# Side-chain swaps in an antibody Fv against a T9SS type A sorting domain

The target is a T9SS type A sorting domain-containing protein from a Bacteroidota bacterium.

Target sequence: MYSIIDPEKTYDNANICLSQGILYRTQNNQISNSGFLIFPNPAYDNLHINFEIEDDQRATLLIQNGIGQVVQEEILMGSVKERIFNIQNLSNGVYTVKMRLNNEIIHQEKLVILR

Starting Fv, numbered sequentially along each chain: VH: DVQLQESGPSLVKPSQTLSLTCSVTGDSITSDYWSWIRKFPGNRLEYMGYVSYSGITKYNPSLKSRISITRDTSKNQYYLDLNSVTTEDTATYYCANYSGDYWGQGTLVTVSA VL: DIVLTQSPATLSVTPGNSVSLSCRASQSIKKNLHWYQQKSHESPRLLIKFATKLHSGIPSRFSGSGSGTDFTLSINSVETEDFGMYFCQQIYEYPLTFGGGTKLEIK

Computed backbone of the complex, before any changes:
């Protein structure tokens, strides 16, 4: 019962970090001054994204493979503070996750998919 | 200024594939998301799907595997293919950018024997 | 799918008077709603983005309000060029959906 995170529920960042522990908090505190977090990393079949943009903004999440090809692209609406994306169709490997807002990349993170 | 223009047949027989082209001028199709939307008789609008900056597509589940949206960046065009049409696919078809700032004039496609 | 219900289906108005058009969502979409106008034989024209933001080039007599499930498009002092169909669209979740429309016609 403890530390179970329901992917269908919306949590604030503190609640989401309960089962991910200190590693996620330390890593993301240095990177997520602007409120961008991806987890788990390494990932398996779903990728959780926490983000913060204005409620009336729209951003794009891009997942690029090792040669820079965009292999997955998702729309992020500012009124939603977290999303869960299925990544089962992506092969094992190292990816770059980027968040694009107003034609600028405002966040970038390394993603490892390992099954 | 961005302009969109639909082209293709106005009459398609049942069970055939409806194929339309959207020609975009004034912007590169790699700079936006590009949509197909249709308006049925009786003024009902249906969002059909889009192709993204990088060529990733997303389709309305109601169209299932019947729909395909593709593009040709060298021609600055994107395309709609709708397979296995019936008379219920009779509609005015529009191309538009995702945000809805720019729309084509629309093209009426009638599906009839 | 998120259902958008527009009311009334038809609204008759004398030019110069003000009107309000309703769009109701089957679940909260926060402010993720756009408004379009479509006149006969024309393509849709974007009026309002994100429930309240007037699109560039749209006259200030148009305004939008609402959040959650209930949204309103208001037209102050209707002009003869304003007659036609009005559609709301939700952009909250896929598939994107439109309302059934309100016809604004001369009284």
């Amino acid at each position: 019962m403890y530390s179970i995170i329901d992917p269908e529920k919306t949590y604030d960042n503190a609640n989401i970090c309960l089962s991910q522990g200190i590693l996620y908090r330390t890593q993301n505190n240095q990177i997520s001054n602007s409120g961008f977090l991806i987890f788990p990393n390494p990932a398996y079949d779903n990728l959780h994204i926490n983000f913060e943009i204005e409620d009336d903004q729209r951003a794009t999440l891009l997942i690029q493979n090792g040669i820079g090809q965009v292999v997955q692209e998702e729309i992020l609406m500012g009124s939603v503070k977290e999303r869960i994306f299925n990544i089962q169709n992506l092969s094992n490997g190292v990816y770059t996750v980027k968040m694009r807002l107003n034609n600028e990349i405002i966040h970038q993170e390394k993603l490892v998919i390992l099954r | 200024d961005v302009q969109l223009q639909e082209s293709g047949p106005s009459l398609v027989k049942p069970s055939q594939t409806l194929s339309l082209t959207c020609s975009v001028t004034g912007d590169s199709i790699t700079s936006d998301y590009w949509s197909w939307i249709r308006k049925f008789p009786g003024n009902r609008l249906e969002y059909m799907g889009y192709v993204s900056y990088s060529g990733i597509t997303k389709y309305n589940p109601s169209l299932k595997s019947r729909i395909s949206i593709t593009r040709d960046t060298s021609k600055n065009q994107y395309y709609l293919d709708l397979n296995s049409v019936t008379t219920e696919d009779t509609a005015t078809y529009y191309c538009a950018n995702y945000s809805g700032d720019y729309w084509g004039q629309g093209t009426l496609v009638t599906v009839s024997a | 799918d998120i259902v958008l219900t527009q009311s009334p289906a038809t609204l008759s108005v004398t030019p110069g008077n003000s009107v309000s058009l309703s769009c109701r969502a089957s679940q909260s979409i926060k402010k993720n709603l756009h408004w379009y106008q479509q006149k006969s034989h024309e393509s849709p024209r974007l009026l309002i983005k994100f429930a309240t933001k007037l699109h560039s080039g749209i006259p200030s007599r148009f305004s939008g309000s609402g959040s959650g499930t209930d949204f309103t498009l208001s037209i102050n002092s209707v002009e003869t060029e304003d007659f036609g169909m009005y559609f709301c669209q939700q952009i909250y979740e896929y598939p994107l959906t439109f309302g059934g429309g309100t016809k604004l016609e001369i009284k």

All structures and binding effects here are model predictions, and experiments might show otherwise.

1. The first candidate is heavy Y33R/S99P. Heavy Tyr33 hydrogen-bonds to target Thr60 and Glu73 and rests against Glu73 and Ile75, while heavy Ser99 grazes target Arg58. With these swaps, predicted binding gets worse, and the starting design remains the reference. No reliable bound arrangement emerges, so the loss cannot be traced to either swap.

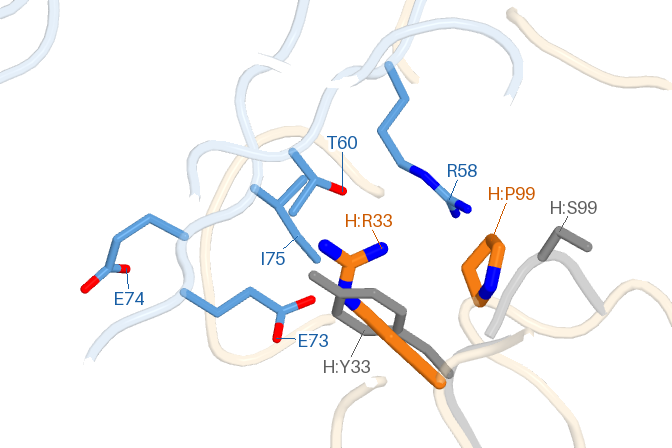
Heavy Y33R/S99P is laid onto the earlier pose near target Arg58, Thr60, Glu73 and Ile75, with old side chains gray, new ones orange and target residues blue. Throughout, dashed lines are the polar contacts of just the one model drawn; a bond that most other predictions lack is treated as absent in the text.

2. Heavy Y33F/Y53M removes the hydroxyl from heavy Tyr33 and replaces heavy Tyr53, which leans on target Arg100. This mutant looks like an improvement in predicted binding and becomes the reference. Heavy Phe33 lies against target Thr60, Glu73 and Ile75, whereas heavy Met53 makes only glancing contacts. Nearby, the heavy Ser54 backbone gains a hydrogen bond to target Glu73. The lost tyrosine hydrogen bonds thus seem dispensable, although neither swap can be credited separately.

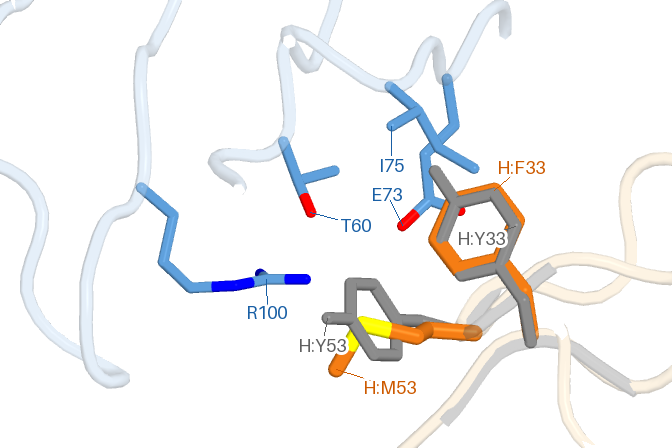
Heavy Y33F/Y53M is shown near target Thr60, Glu73, Ile75 and Arg100, with the old binder laid onto the new pose.

3. The next candidate pairs heavy S54T with light Y92A. Heavy Ser54 touches target Val70 and hydrogen-bonds to Glu73. Light Tyr92 contacts target Thr10 and Val80, with a backbone hydrogen bond to Thr10. Relative to the reference, the pair weakens the predicted association. The complex is too uncertain to read for contacts.

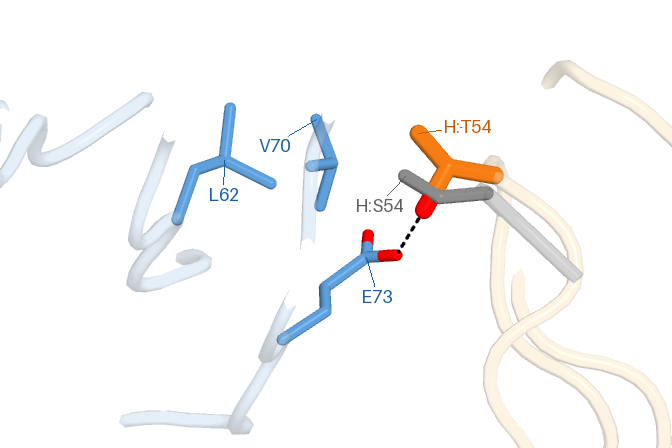
Heavy S54T is shown with target Leu62, Val70 and Glu73.

4. Heavy S54T alone adds a methyl group to the serine beside target Val70 and Glu73. Against the reference, it likely loses on predicted binding. Heavy Thr54 keeps the hydrogen bonding to target Glu73 but rests against that residue instead of Val70. The site may have little room for a branched side chain.

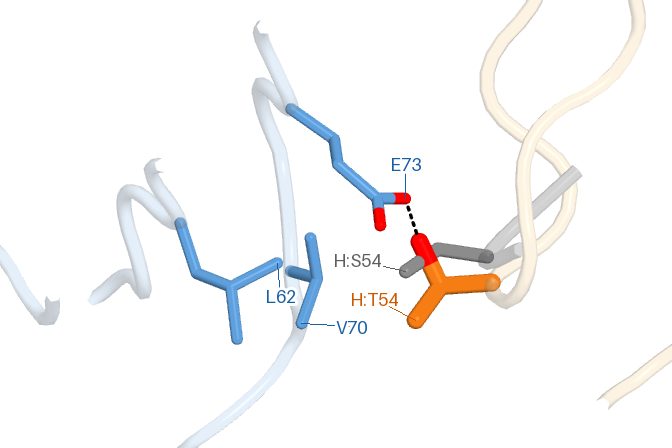
Heavy S54T is shown beside target Leu62, Val70 and Glu73.

5. Heavy F33H puts an imidazole in place of the phenyl ring that covers target Thr60, Glu73 and Ile75. In predicted binding, this is a step backward from the reference. Heavy His33 reaches only target Ile75, and salt bridges to target Arg58 and Glu8 disappear elsewhere. A smaller, more polar ring probably covers this patch less well.

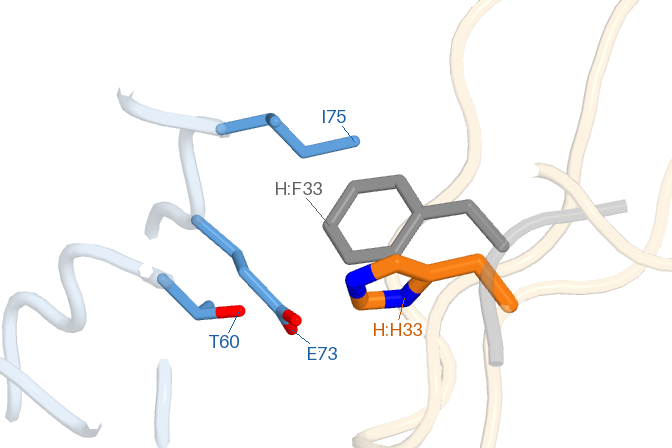
Heavy F33H is shown with target Thr60, Glu73 and Ile75.

6. Heavy S99F and light Y92N replace a serine hydrogen-bonded to target Arg58 and the tyrosine beside target Thr10 and Val80. Predicted binding stays about where it was, and the reference is kept. Heavy Phe99 settles against target Arg58 and Ile75, while light Asn92 merely brushes target Arg83. Heavy Asp101 takes over from heavy Asp32 in pairing with target Arg58. Gains and losses may cancel.

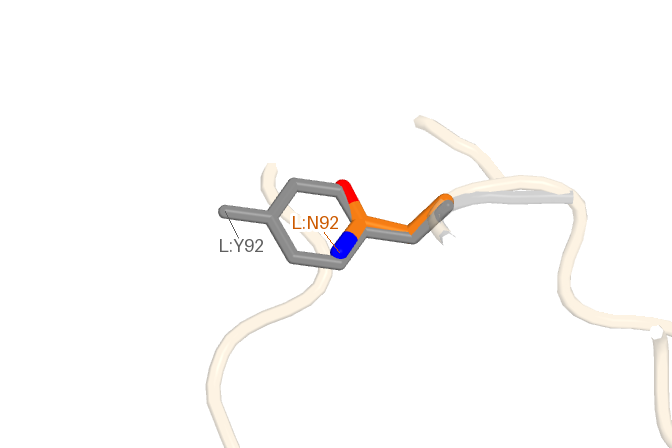
Light Y92N is shown with the old binder laid onto the new pose and no target residue close enough to draw.

7. Heavy F33V exchanges the ring over target Thr60, Glu73 and Ile75 for a short aliphatic group. The mutant looks like a step backward in predicted binding. Like histidine, heavy Val33 retains only the contact with target Ile75. Hydrophobicity alone appears insufficient here without the reach of a larger side chain.

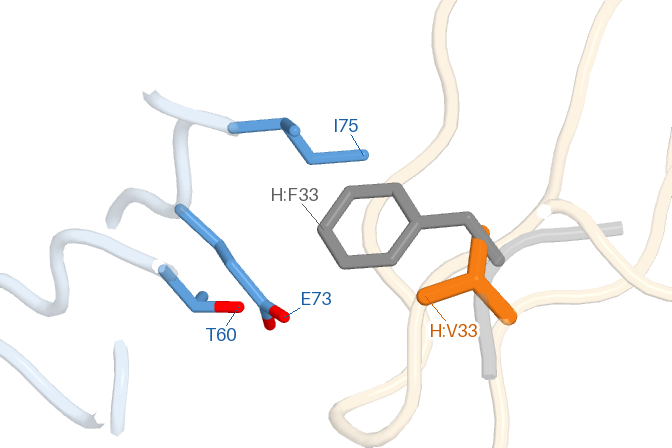
Heavy F33V is shown with target Thr60, Glu73 and Ile75.

8. Light K31N replaces a lysine that has no lasting contact with the target. The swap strengthens the predicted association, and this candidate becomes the reference. Light Asn31 hydrogen-bonds to target Ser79 and the backbone of Asp55. Its short amide plausibly bridges these loops better than a long, flexible lysine can. Heavy Tyr50 also gains contact with target Ile75.

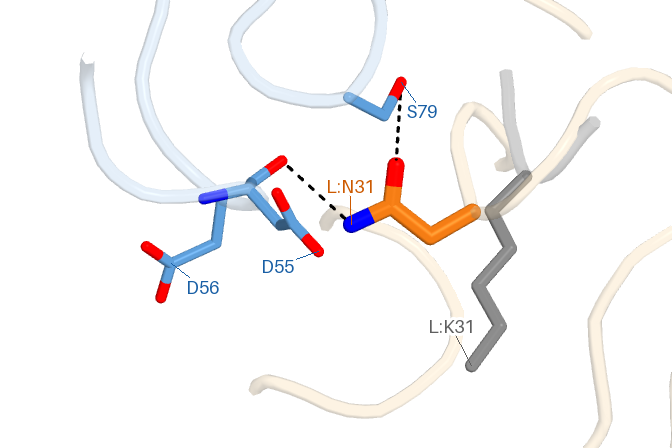
Light K31N is shown with target Asp55, Asp56 and Ser79.

9. Heavy Y98R accompanies light Y94N. Heavy Tyr98 lies against target Arg58 and Ile75, while light Tyr94 has no persistent partner. Against the reference, the pair likely loses on predicted binding, and by a wide margin. Light Asn94 hydrogen-bonds to target Glu8, but heavy Arg98 brings a positive charge close to target Arg58, which loses its hydrogen bond to heavy Ser99. Repulsion is a plausible cause, though it is not isolated.

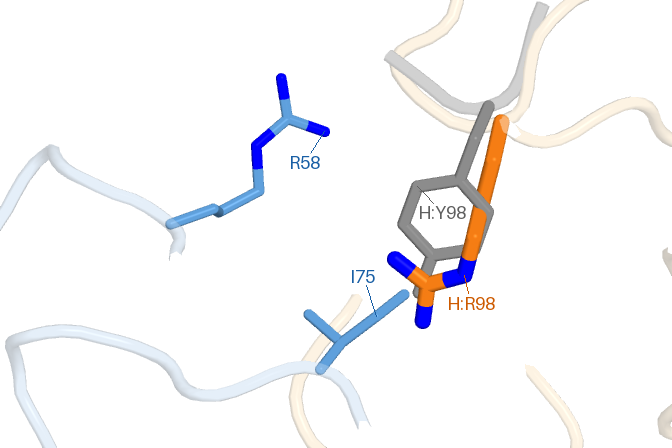
Heavy Y98R is shown with target Arg58 and Ile75.

10. Heavy Y50F/S54T alters the tyrosine touching target Ile75 and the serine at target Val70 and Glu73. In predicted binding, this falls short of the reference. Heavy Phe50 makes no steady contact, while heavy Thr54 still engages both of the serine's partners. Since the threonine was unfavorable alone, the effect of heavy Y50F remains unclear.

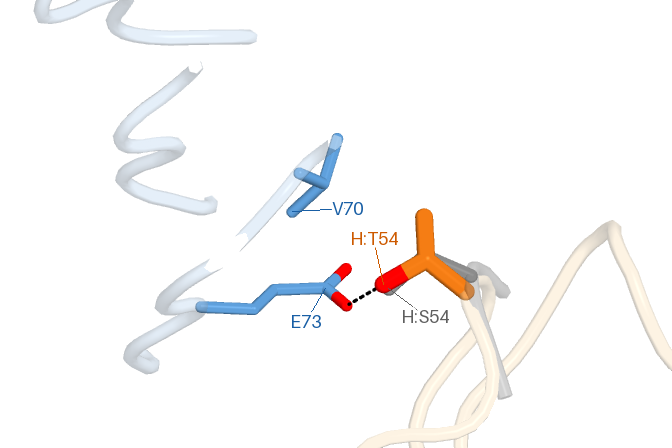
Heavy S54T is shown with target Val70 and Glu73.

11. Light Y92W enlarges the aromatic side chain resting on target Val80. With this swap, predicted binding gets worse. Light Trp92 keeps that contact and adds target Thr10, including a backbone hydrogen bond, but light Phe50 loses touch with target Met77. The bulkier ring may disturb neighboring packing, although the contacts do not settle the matter.

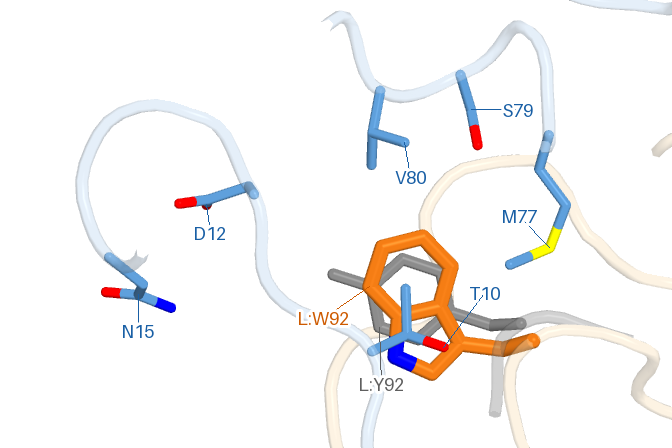
Light Y92W is shown with target Thr10, Met77, Ser79 and Val80.

12. Heavy S54W and light F50T replace the serine at target Val70 and Glu73 and the phenylalanine against target Asp56 and Met77. The mutant looks like a large step backward in predicted binding, and no dependable pose is found. Crowding at heavy position 54 and lost packing at light position 50 could each contribute.

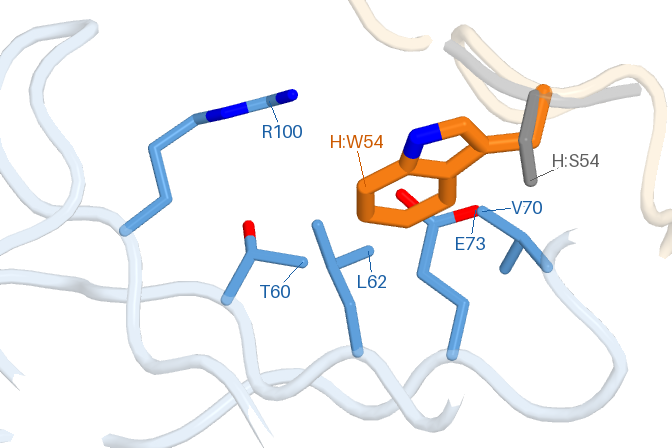
Heavy S54W is laid onto the earlier pose near target Leu62, Val70 and Glu73.

13. Heavy S54V is combined with light K30H. Heavy Ser54 hydrogen-bonds to target Glu73, and light Lys30 to the backbone of target Ser79. Relative to the reference, the pair weakens the predicted association. Heavy Val54 still touches target Val70 and light His30 touches target Ser79, but the hydrogen bonds are gone. Either loss may matter.

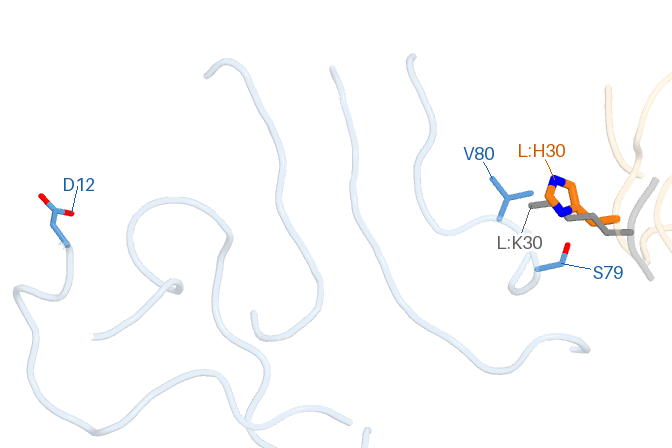
Light K30H is shown with target Asp12, Ser79 and Val80.

14. Heavy M53F replaces a methionine that only skims target Glu73, Arg100 and Asn103. It likely ties on predicted binding, so the reference stands. Heavy Phe53 fits against target Thr60, Leu62 and Arg100, but neighboring residues lose contacts with target Gln72, Glu73 and Glu74. The ring seems to trade one set of interactions for another.

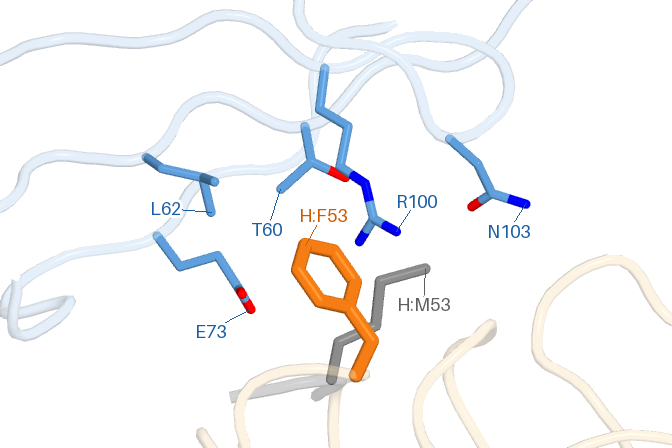
Heavy M53F is shown with target Thr60, Leu62, Glu73 and Arg100.

15. Heavy F33Y restores the hydroxyl beside target Thr60 and Glu73, while light F50N removes the ring against target Asp56 and Met77. In predicted binding, this is a step down from the reference. Heavy Tyr33 regains its original hydrogen bonds, but light Asn50 touches only target Asp56. Lost hydrophobic contact with target Met77 may contribute, as may the tyrosine.

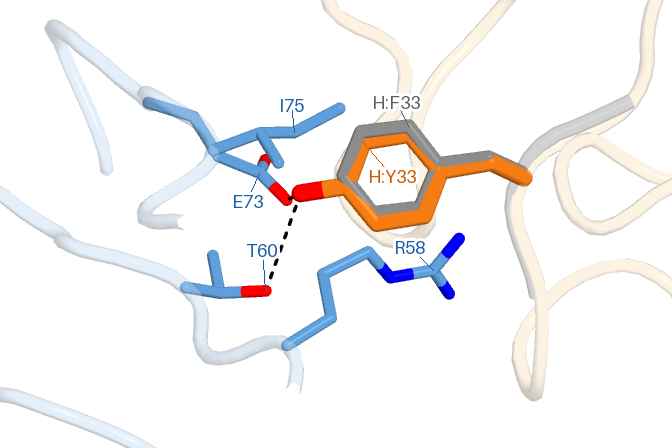
Heavy F33Y is shown with target Arg58, Thr60, Glu73 and Ile75.

16. Light N31H replaces the amide that links target Ser79 and the Asp55 backbone. Here predicted binding gets worse. Light His31, like the original lysine, holds no steady contact. The site apparently depends on the length and geometry of asparagine more than on polarity alone.

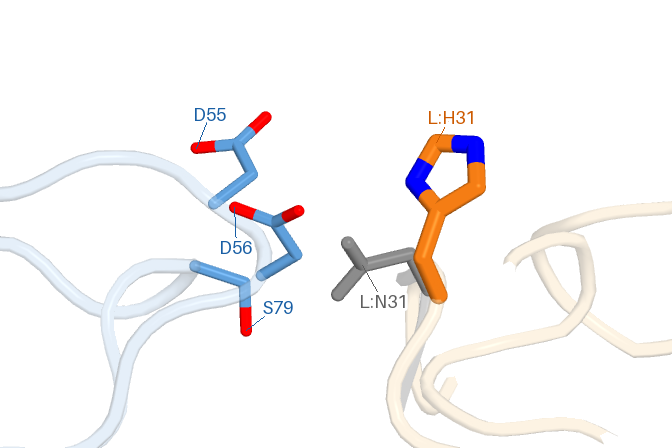
Light N31H is shown with target Asp55, Asp56 and Ser79.

17. Heavy S31N and light Y92L replace a serine without a stable partner and the tyrosine on target Val80. The mutant looks like an improvement in predicted binding and becomes the reference. Heavy Asn31 only grazes target Asn103, light Leu92 lightly touches target Met77 and Val80, and heavy Lys58 loses its salt bridge to target Glu74. These contacts do not explain the gain, and neither swap is isolated.

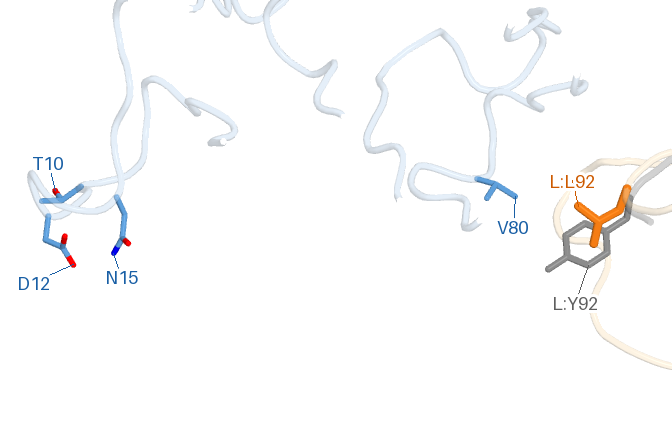
Light Y92L is shown with target Thr10, Asp12, Asn15 and Val80.

The best design overall carries heavy S31N/Y33F/Y53M and light K31N/Y92L. It is predicted to bind far better than the starting Fv, with moderate confidence in the modelled interface.

Final sequence: VH: DVQLQESGPSLVKPSQTLSLTCSVTGDSITNDFWSWIRKFPGNRLEYMGYVSMSGITKYNPSLKSRISITRDTSKNQYYLDLNSVTTEDTATYYCANYSGDYWGQGTLVTVSA VL: DIVLTQSPATLSVTPGNSVSLSCRASQSIKNNLHWYQQKSHESPRLLIKFATKLHSGIPSRFSGSGSGTDFTLSINSVETEDFGMYFCQQILEYPLTFGGGTKLEIK

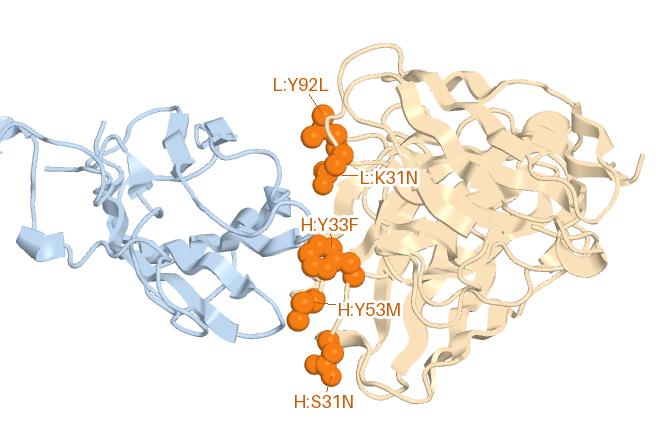
The final complex is shown with the target pale blue, the binder pale orange and the side chains that differ from the start as orange spheres.

On the target strand bearing Glu73 and Ile75, the predictions favor nonpolar cover flanked by small hydroxyl groups. Phenylalanine at heavy 33 supplies that cover better than histidine or valine, with heavy Tyr50 and Tyr98 also meeting target Ile75. Heavy Ser52 and Ser54 hydrogen-bond to target Glu73, and every candidate with a larger residue at heavy 54 fares worse. Heavy 53 accepts methionine or phenylalanine.

Around target Asp55, Asp56 and Ser79, the predictions favor well-placed polar groups, most clearly asparagine at light 31, accompanied by light Lys30, Asn32 and Lys53. Light Phe50 and Ile91 provide hydrophobic contact with the adjacent target Met77. The predictions argue against tryptophan at light 92 and, less firmly because these swaps come in pairs, against removing the ring at light 50 or placing a positive charge beside target Arg58.